Scientist: The target is thermostable hemolysin from Rhodospirillales: MGTDRSRTEELIRGRFRKSYGADLHTLMPRLFTMADGDGQLVCAFGLREAAKERLYMEQYLDQPVESVIAERACRSVDRSQVIEVGNLASMPGNARSLIVTLTRYLYNADFHWVVFTGVTALRAAFSRLGLQPMILAAAEPSRLEPADLAKWGDYFTAAPQVMAGDIRNGYRMLEATASSGPVSWR

The starting minibinder is: MPPDPDEPANFLYEVPVGGYVYFVVVNDPDRIYILAEVPPRQDDSFLPRLARYARRIARRIRRRFR

In silico complex, binder last:
């Protein structure tokens, strides 16, 4: 018998196992799920706040994440405004809704930068929505301890990259795209 | 109070077990998504309540257009 957290964790683990043969043991400290209008759980993701702890993706960086973003964006970055998203899982046909919902949530939670590690397919999905995350680094598997690397199956053969998105700019782009359709919801 | 589907809104609404529910209306009147943070403490009732809530909101939206 699983708890409600365990059901969400199984959605995430199942997706990674199906896609990469990965067996993830530890997930993000804050877990979120999305239900559709039929009450079905269709998406999940995890968050880790940079103000509270070292981020998982910082193992791929040579500097703190706020320093890397500041350099790339040419402006100051407060670490308390940075949040890591991971453990992204979506049932087929829900990826756009996941990205839109995540962006809207983080905007309303007053975060300015979202960081994540992802493969080319994820970056392509952002591009179809008119979003342009910055690449911060390659997610090199040599940065992981061997025991941790084994948990990821063949995930790294997809050449994942560490990326950062400007949440406020992403929110504006998504709202502009939503209002340009043939019939728009407000 | 559930959001009016005709208003542009992203809402943070507290559920009884101390979690938050965030409404996102995406693309058309019959397609909604309810985002919720899963409580860190184990609880067998959170997901069933979320599912019931999502179905109730979807029915309310559909009734509004009848």

All structures and binding outcomes here are computational predictions, not measurements.

What happens with the binder mutations V26N, V38F, D43F and R55K together?

Colleague: V38 sits against target R5, T8, L31, F32 and T33, and R55 against target D38, while V26 and D43 only graze the target. The variant is predicted to be severely damaging and has no reliable pose. Phenylalanine may crowd the space around position 38, but any of the mutations could be responsible.

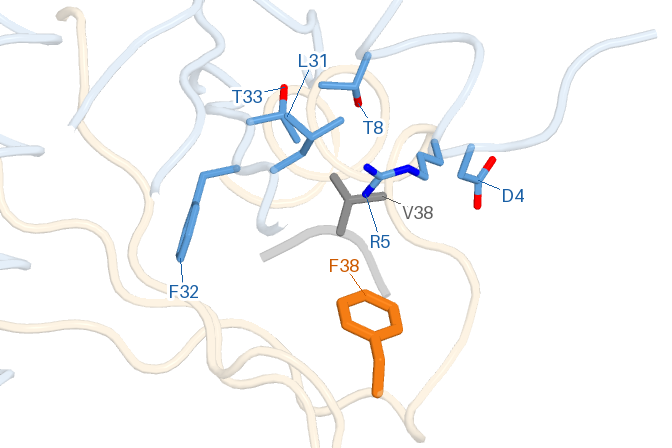
V38F overlaid on the earlier pose, with the old side chain gray, the new one orange, and target D4, R5, T8, L31, F32 and T33 blue. In every panel, a dashed line is a polar contact in that particular model; the text goes by what most predictions agree on, which may be fewer bonds.

Scientist: What about F46M, in the binder's helix?

Colleague: F46 packs against target D4 and hydrogen-bonds to it through the backbone. The mutation is predicted to diminish binding. Methionine keeps the bond but loses the packing, and the pose shifts, separating L50 from target A35. The flat ring may help seat the helix.

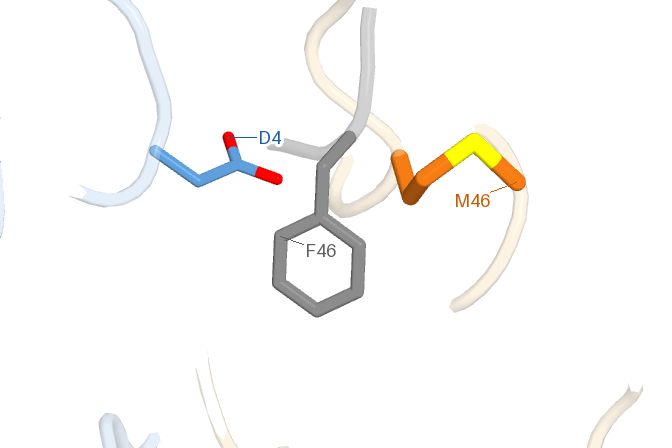
F46M beside target D4.

Scientist: And L47V with I61N?

Colleague: L47 touches target D4, R7 and L41, and I61 brushes target W185. This pair is inferior by the score. V47 reaches only D4, N61 has no steady contact, and the shifted helix loses packing on target A35, D38 and G39. Reduced hydrophobic bulk is a plausible cause.

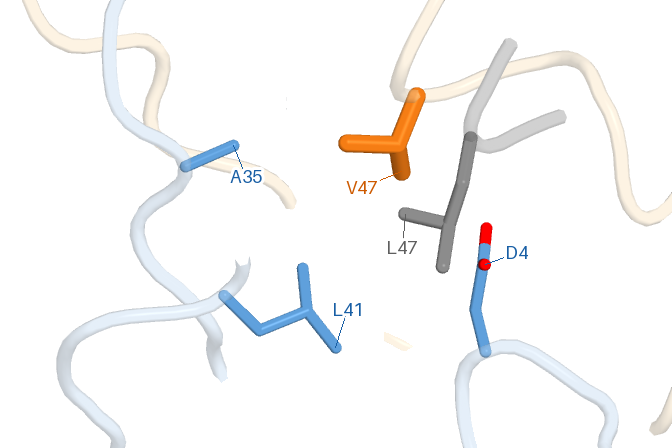
L47V near target D4, A35 and L41, with the old binder overlaid on the new pose.

Scientist: How do P8E and V38N fare?

Colleague: Loop residue P8 has no steady target contact, while V38 occupies the site around target L31. The pair is predicted to be tolerated, scoring about the same, so the starting design remains the reference. N38 keeps the backbone bond to L31 but packs only on target T3 and R5. New contacts with target V100 and R104 in the shifted pose may compensate.

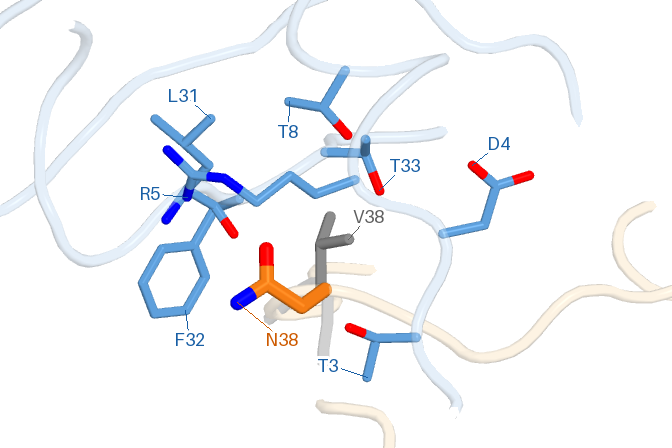
V38N with target T3, D4, R5, T8, L31, F32 and T33.

Scientist: What does V26I do alone?

Colleague: V26, on the binder's second strand, just brushes target S97. The mutation is predicted to boost binding, and this variant becomes the reference. I26 gains a backbone hydrogen bond to target R104. Since the bond uses the backbone, the larger side chain probably helps indirectly, by positioning the strand.

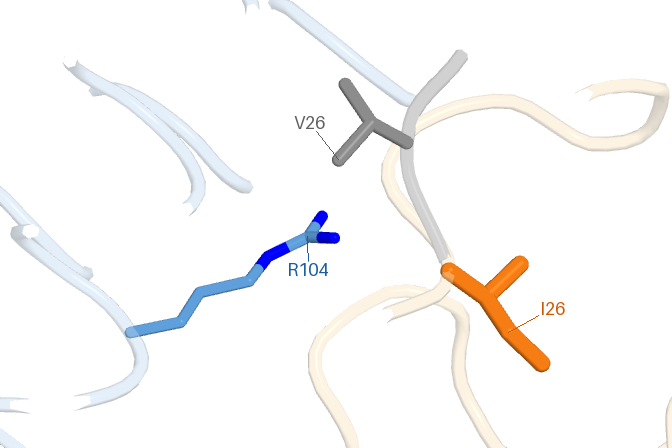
V26I beside target R104, with the old binder overlaid on the new pose.

Scientist: Then L50V, on that background?

Colleague: L50 extends from the helix to target A35. Shortening it is predicted to be very harmful. Valine makes no steady contact and the pose moves, despite a new salt bridge between R55 and target D38. Leucine's reach probably matters, and valine also suits helices less well.

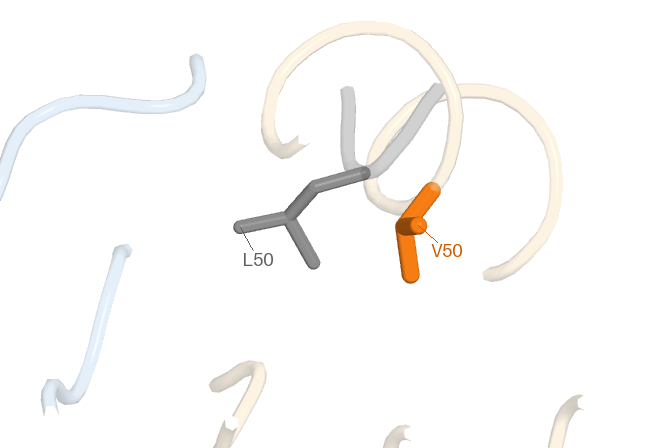
L50V, with the old binder overlaid on the new pose and no target residue near enough to draw.

Scientist: What about L35M, on the third strand?

Colleague: L35 nestles among target F32, M34, F45, T101 and Y105. The variant is inferior by the score. Methionine touches the same residues, so the contacts don't explain it. Branched, less flexible leucine may fit this largely hydrophobic patch more snugly.

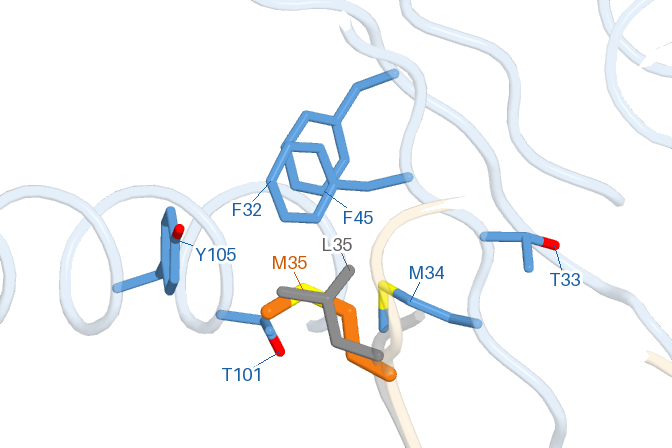
L35M among target F32, T33, M34, F45, T101 and Y105.

Scientist: And F23Y with A36L?

Colleague: F23 rests on target Y105, and A36 pairs backbones with target T33. Together the mutations are predicted to diminish binding sharply. Both contacts persist and L36 adds packing on target D4 and T33, but the helix loses target A35, D38 and G39. The added bulk at 36 may wedge it away.

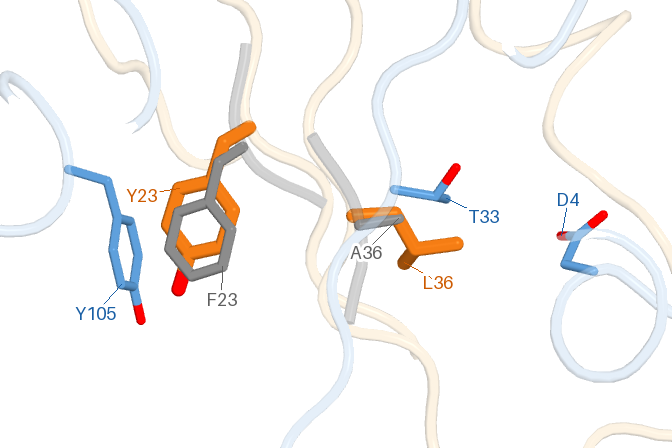
A36L and F23Y with target D4, T33 and Y105.

Scientist: How about V25S and P48D?

Colleague: V25 packs on target T101, and P48 has no steady target contact. The combination is predicted to be harmful. Yet S25 adds hydrogen bonds to target T101 and R104, while D48 stays out of contact. L12 does lose target Y105, but the contacts leave the cause unclear.

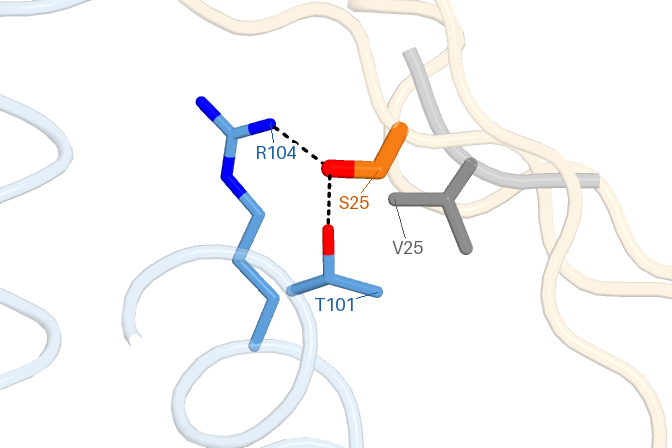
V25S with target T101 and R104.

Scientist: What happens with L12K, I34L, Q42E and L50G?

Colleague: L12 lies against target Y105 and N108, I34 pairs backbones with target A35, L50 packs on that same alanine, and Q42 grazes target D4. This variant is far inferior by the score. L34 keeps its pairing and E42 touches target T3, but K12 loses its packing and G50 its contact. That echoes L50V, though the blame cannot be apportioned.

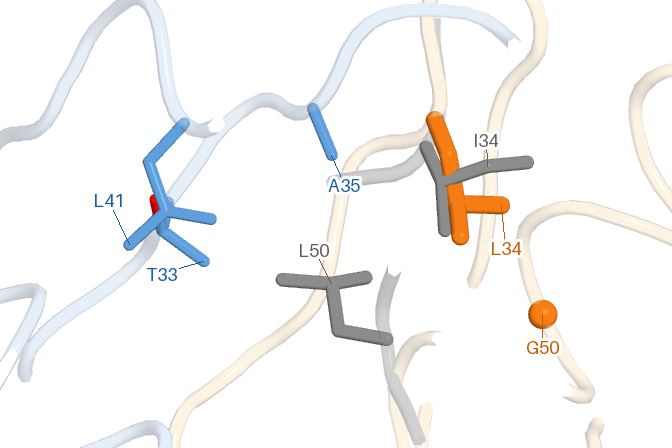
I34L and L50G with target T33, A35 and L41.

Scientist: And N10W, Y33I, P39K and Q42H?

Colleague: N10 touches target R104 and E175. Y33 covers target M34, D36, V42 and S97, hydrogen-bonding to the serine, while P39 and Q42 make only glancing contacts. The set is predicted to be highly damaging. W10 adds target P182, but I33 retains only M34, and the shifted pose sheds packing elsewhere. No single cause can be isolated.

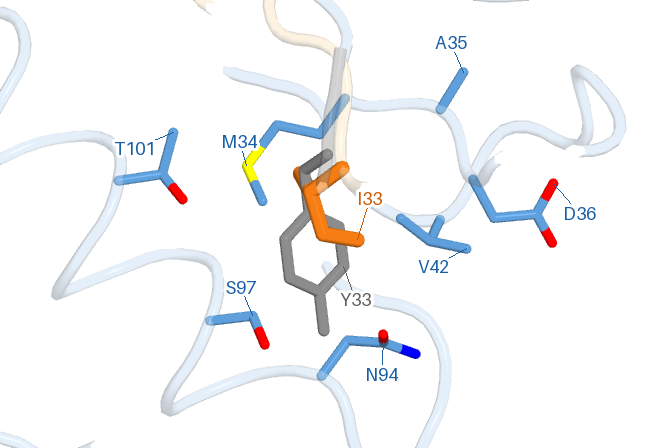
Y33I with target M34, A35, D36, V42, N94, S97 and T101.

Scientist: What does D28N do?

Colleague: D28 has no steady target contact. Its replacement is predicted to diminish binding. Asparagine makes none either, so the contacts offer no explanation.

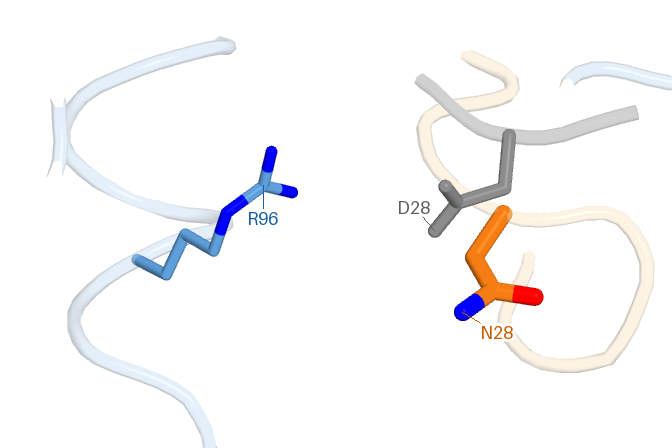
D28N near target R96.

Scientist: What about F23Y, V25S, D28S and A51L together?

Colleague: F23 and V25 rest on target Y105 and T101 respectively, D28 has no steady partner, and A51 touches target G39. The variant is superior by the score and becomes the reference, with all these mutations carried forward. Y23 keeps its contact, S25 hydrogen-bonds to target T101 and R104, and S28 stays free. L51 extends to target L41, and R55 gains target G39. Since F23Y and V25S also appear in inferior variants, fuller helix packing is an appealing explanation, but A51L is not isolated.

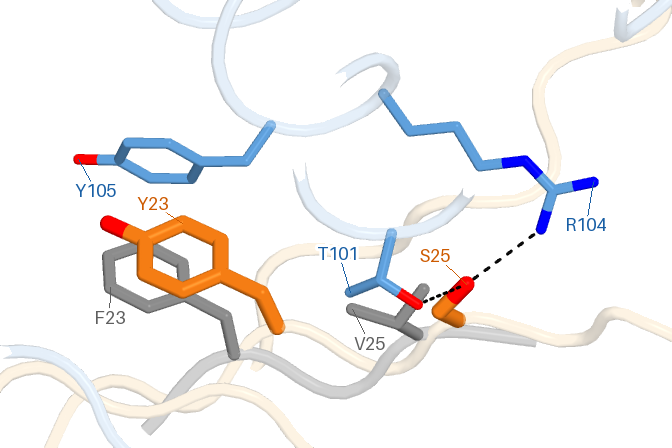
V25S and F23Y with target T101, R104 and Y105.

Scientist: How do L12F and Y33V fare?

Colleague: L12 now packs on target R104, Y105 and N108, and Y33 still spans target M34, D36, V42 and S97. The pair is predicted to be advantageous, giving a new reference. F12 keeps the same partners, perhaps covering them better with its ring. V33 gives up the S97 hydrogen bond and packs on target M34 and T101. Either could supply the gain, but tyrosine appears dispensable here.

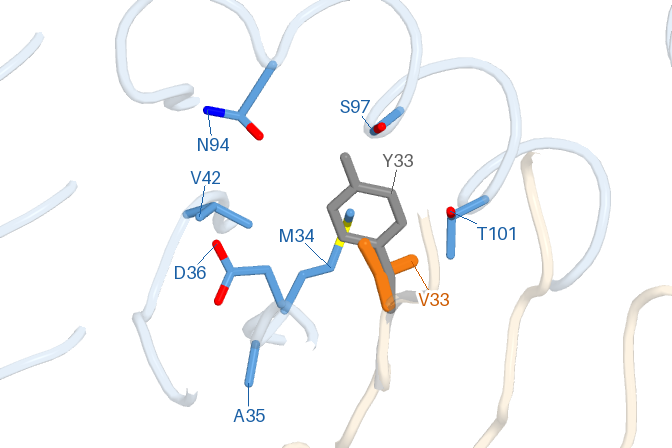
Y33V with target M34, A35, D36, V42, N94, S97 and T101.

Scientist: And P8L with I34L?

Colleague: P8 brushes target W185, and I34 pairs with target A35. The variant is predicted to be very harmful. L8 loses contact, while L34 keeps its pairing and adds packing on A35. The pose shifts, detaching F11 from target R104 and W185. Losing proline's rigidity or isoleucine's preference for strands could be responsible.

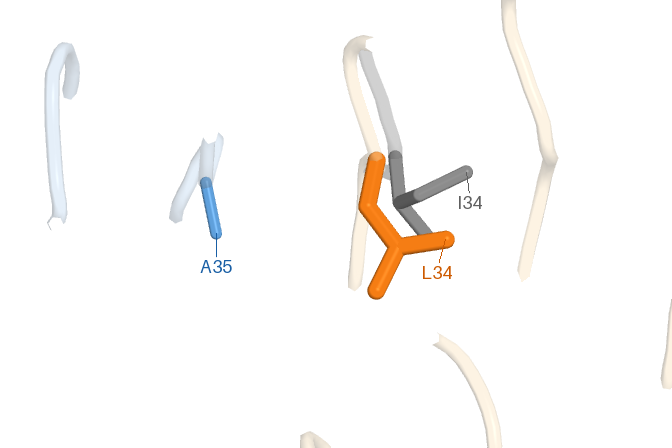
I34L beside target A35.

Scientist: What about N10R and A36L?

Colleague: In this reference N10 has no steady contact, and A36 still pairs with target T33. The result is far inferior by the score. R10 puts a positive charge near target R104, L36 again presses on target D4 and T33, and the shifted pose loses F11's bond to R104. Repulsion and crowding may both contribute.

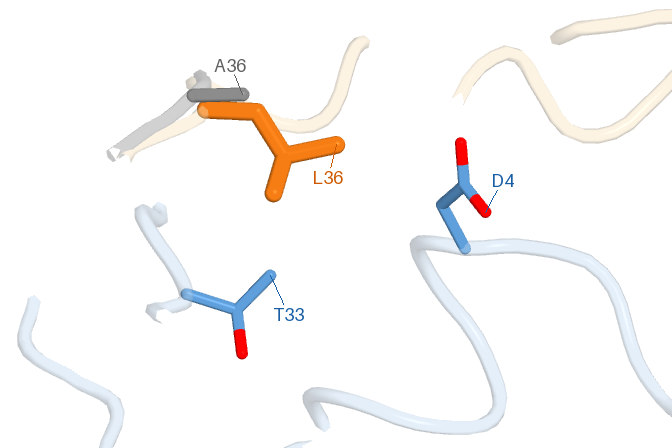
A36L with target D4 and T33.

Scientist: And I34L with R60A?

Colleague: I34 has its backbone pairing with target A35, and R60 has no steady target contact. These mutations are predicted to diminish binding greatly. The pairing survives, A60 stays out of contact, and P29 loses target V183, which explains little. Every variant containing I34L fares badly, suggesting that the strand prefers a beta-branched residue, though the mutation never appears alone.

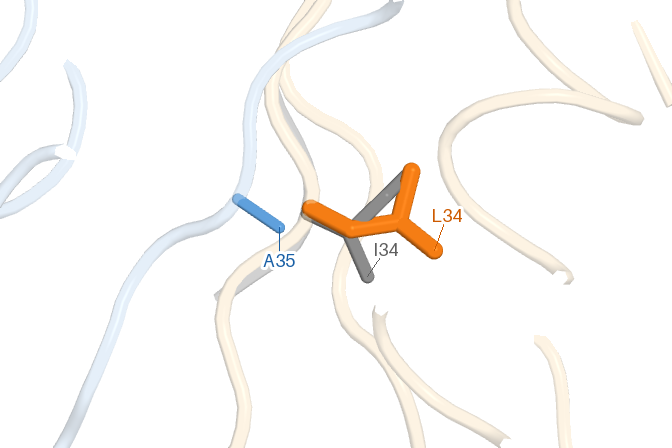
I34L next to target A35.

Scientist: Which design is best overall?

Colleague: The one carrying L12F, F23Y, V25S, V26I, D28S, Y33V and A51L, which is far superior to the start by the score and has a confidently predicted interface: MPPDPDEPANFFYEVPVGGYVYYVSINSPDRIVILAEVPPRQDDSFLPRLLRYARRIARRIRRRFR

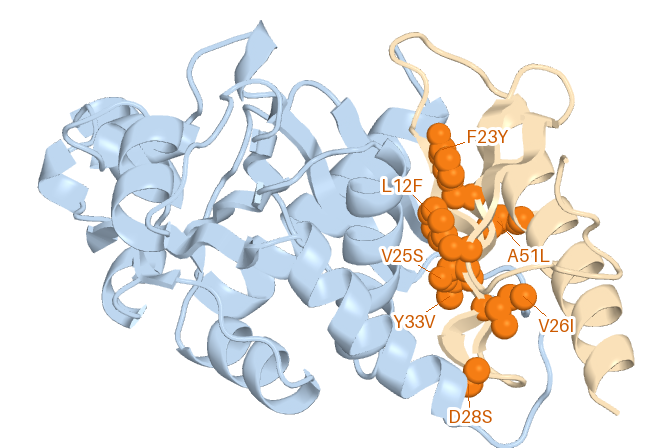
The final complex, with the target pale blue, the binder pale orange and the changed side chains as orange spheres.

Scientist: So what does this target want from a binder?

Colleague: The predictions favor a strand that pairs with the target's backbone at G37, A35, T33 and L31, through binder positions 32, 34, 36 and 38. Along it they favor isoleucine at 34, leucine at 35 for the hydrophobic patch, and small alanine at 36, with E37 forming a salt bridge to target R30.

Against the target helix bearing T101, R104 and Y105, the best design uses aromatics at 12 and 23, serine at 25, isoleucine at 26 and valine at 33, although only V26I is shown to be helpful on its own. The binder's helix appears to need substantial hydrophobic side chains: phenylalanine at 46 and leucines at 47, 50 and 51, facing target T33, A35, G39 and L41.

The predictions argue against shortening those helix residues or using methionine at 35 or 46. More tentatively, they disfavor leucine at 34, extra bulk at 36 or 38, and a positive charge beside target R104.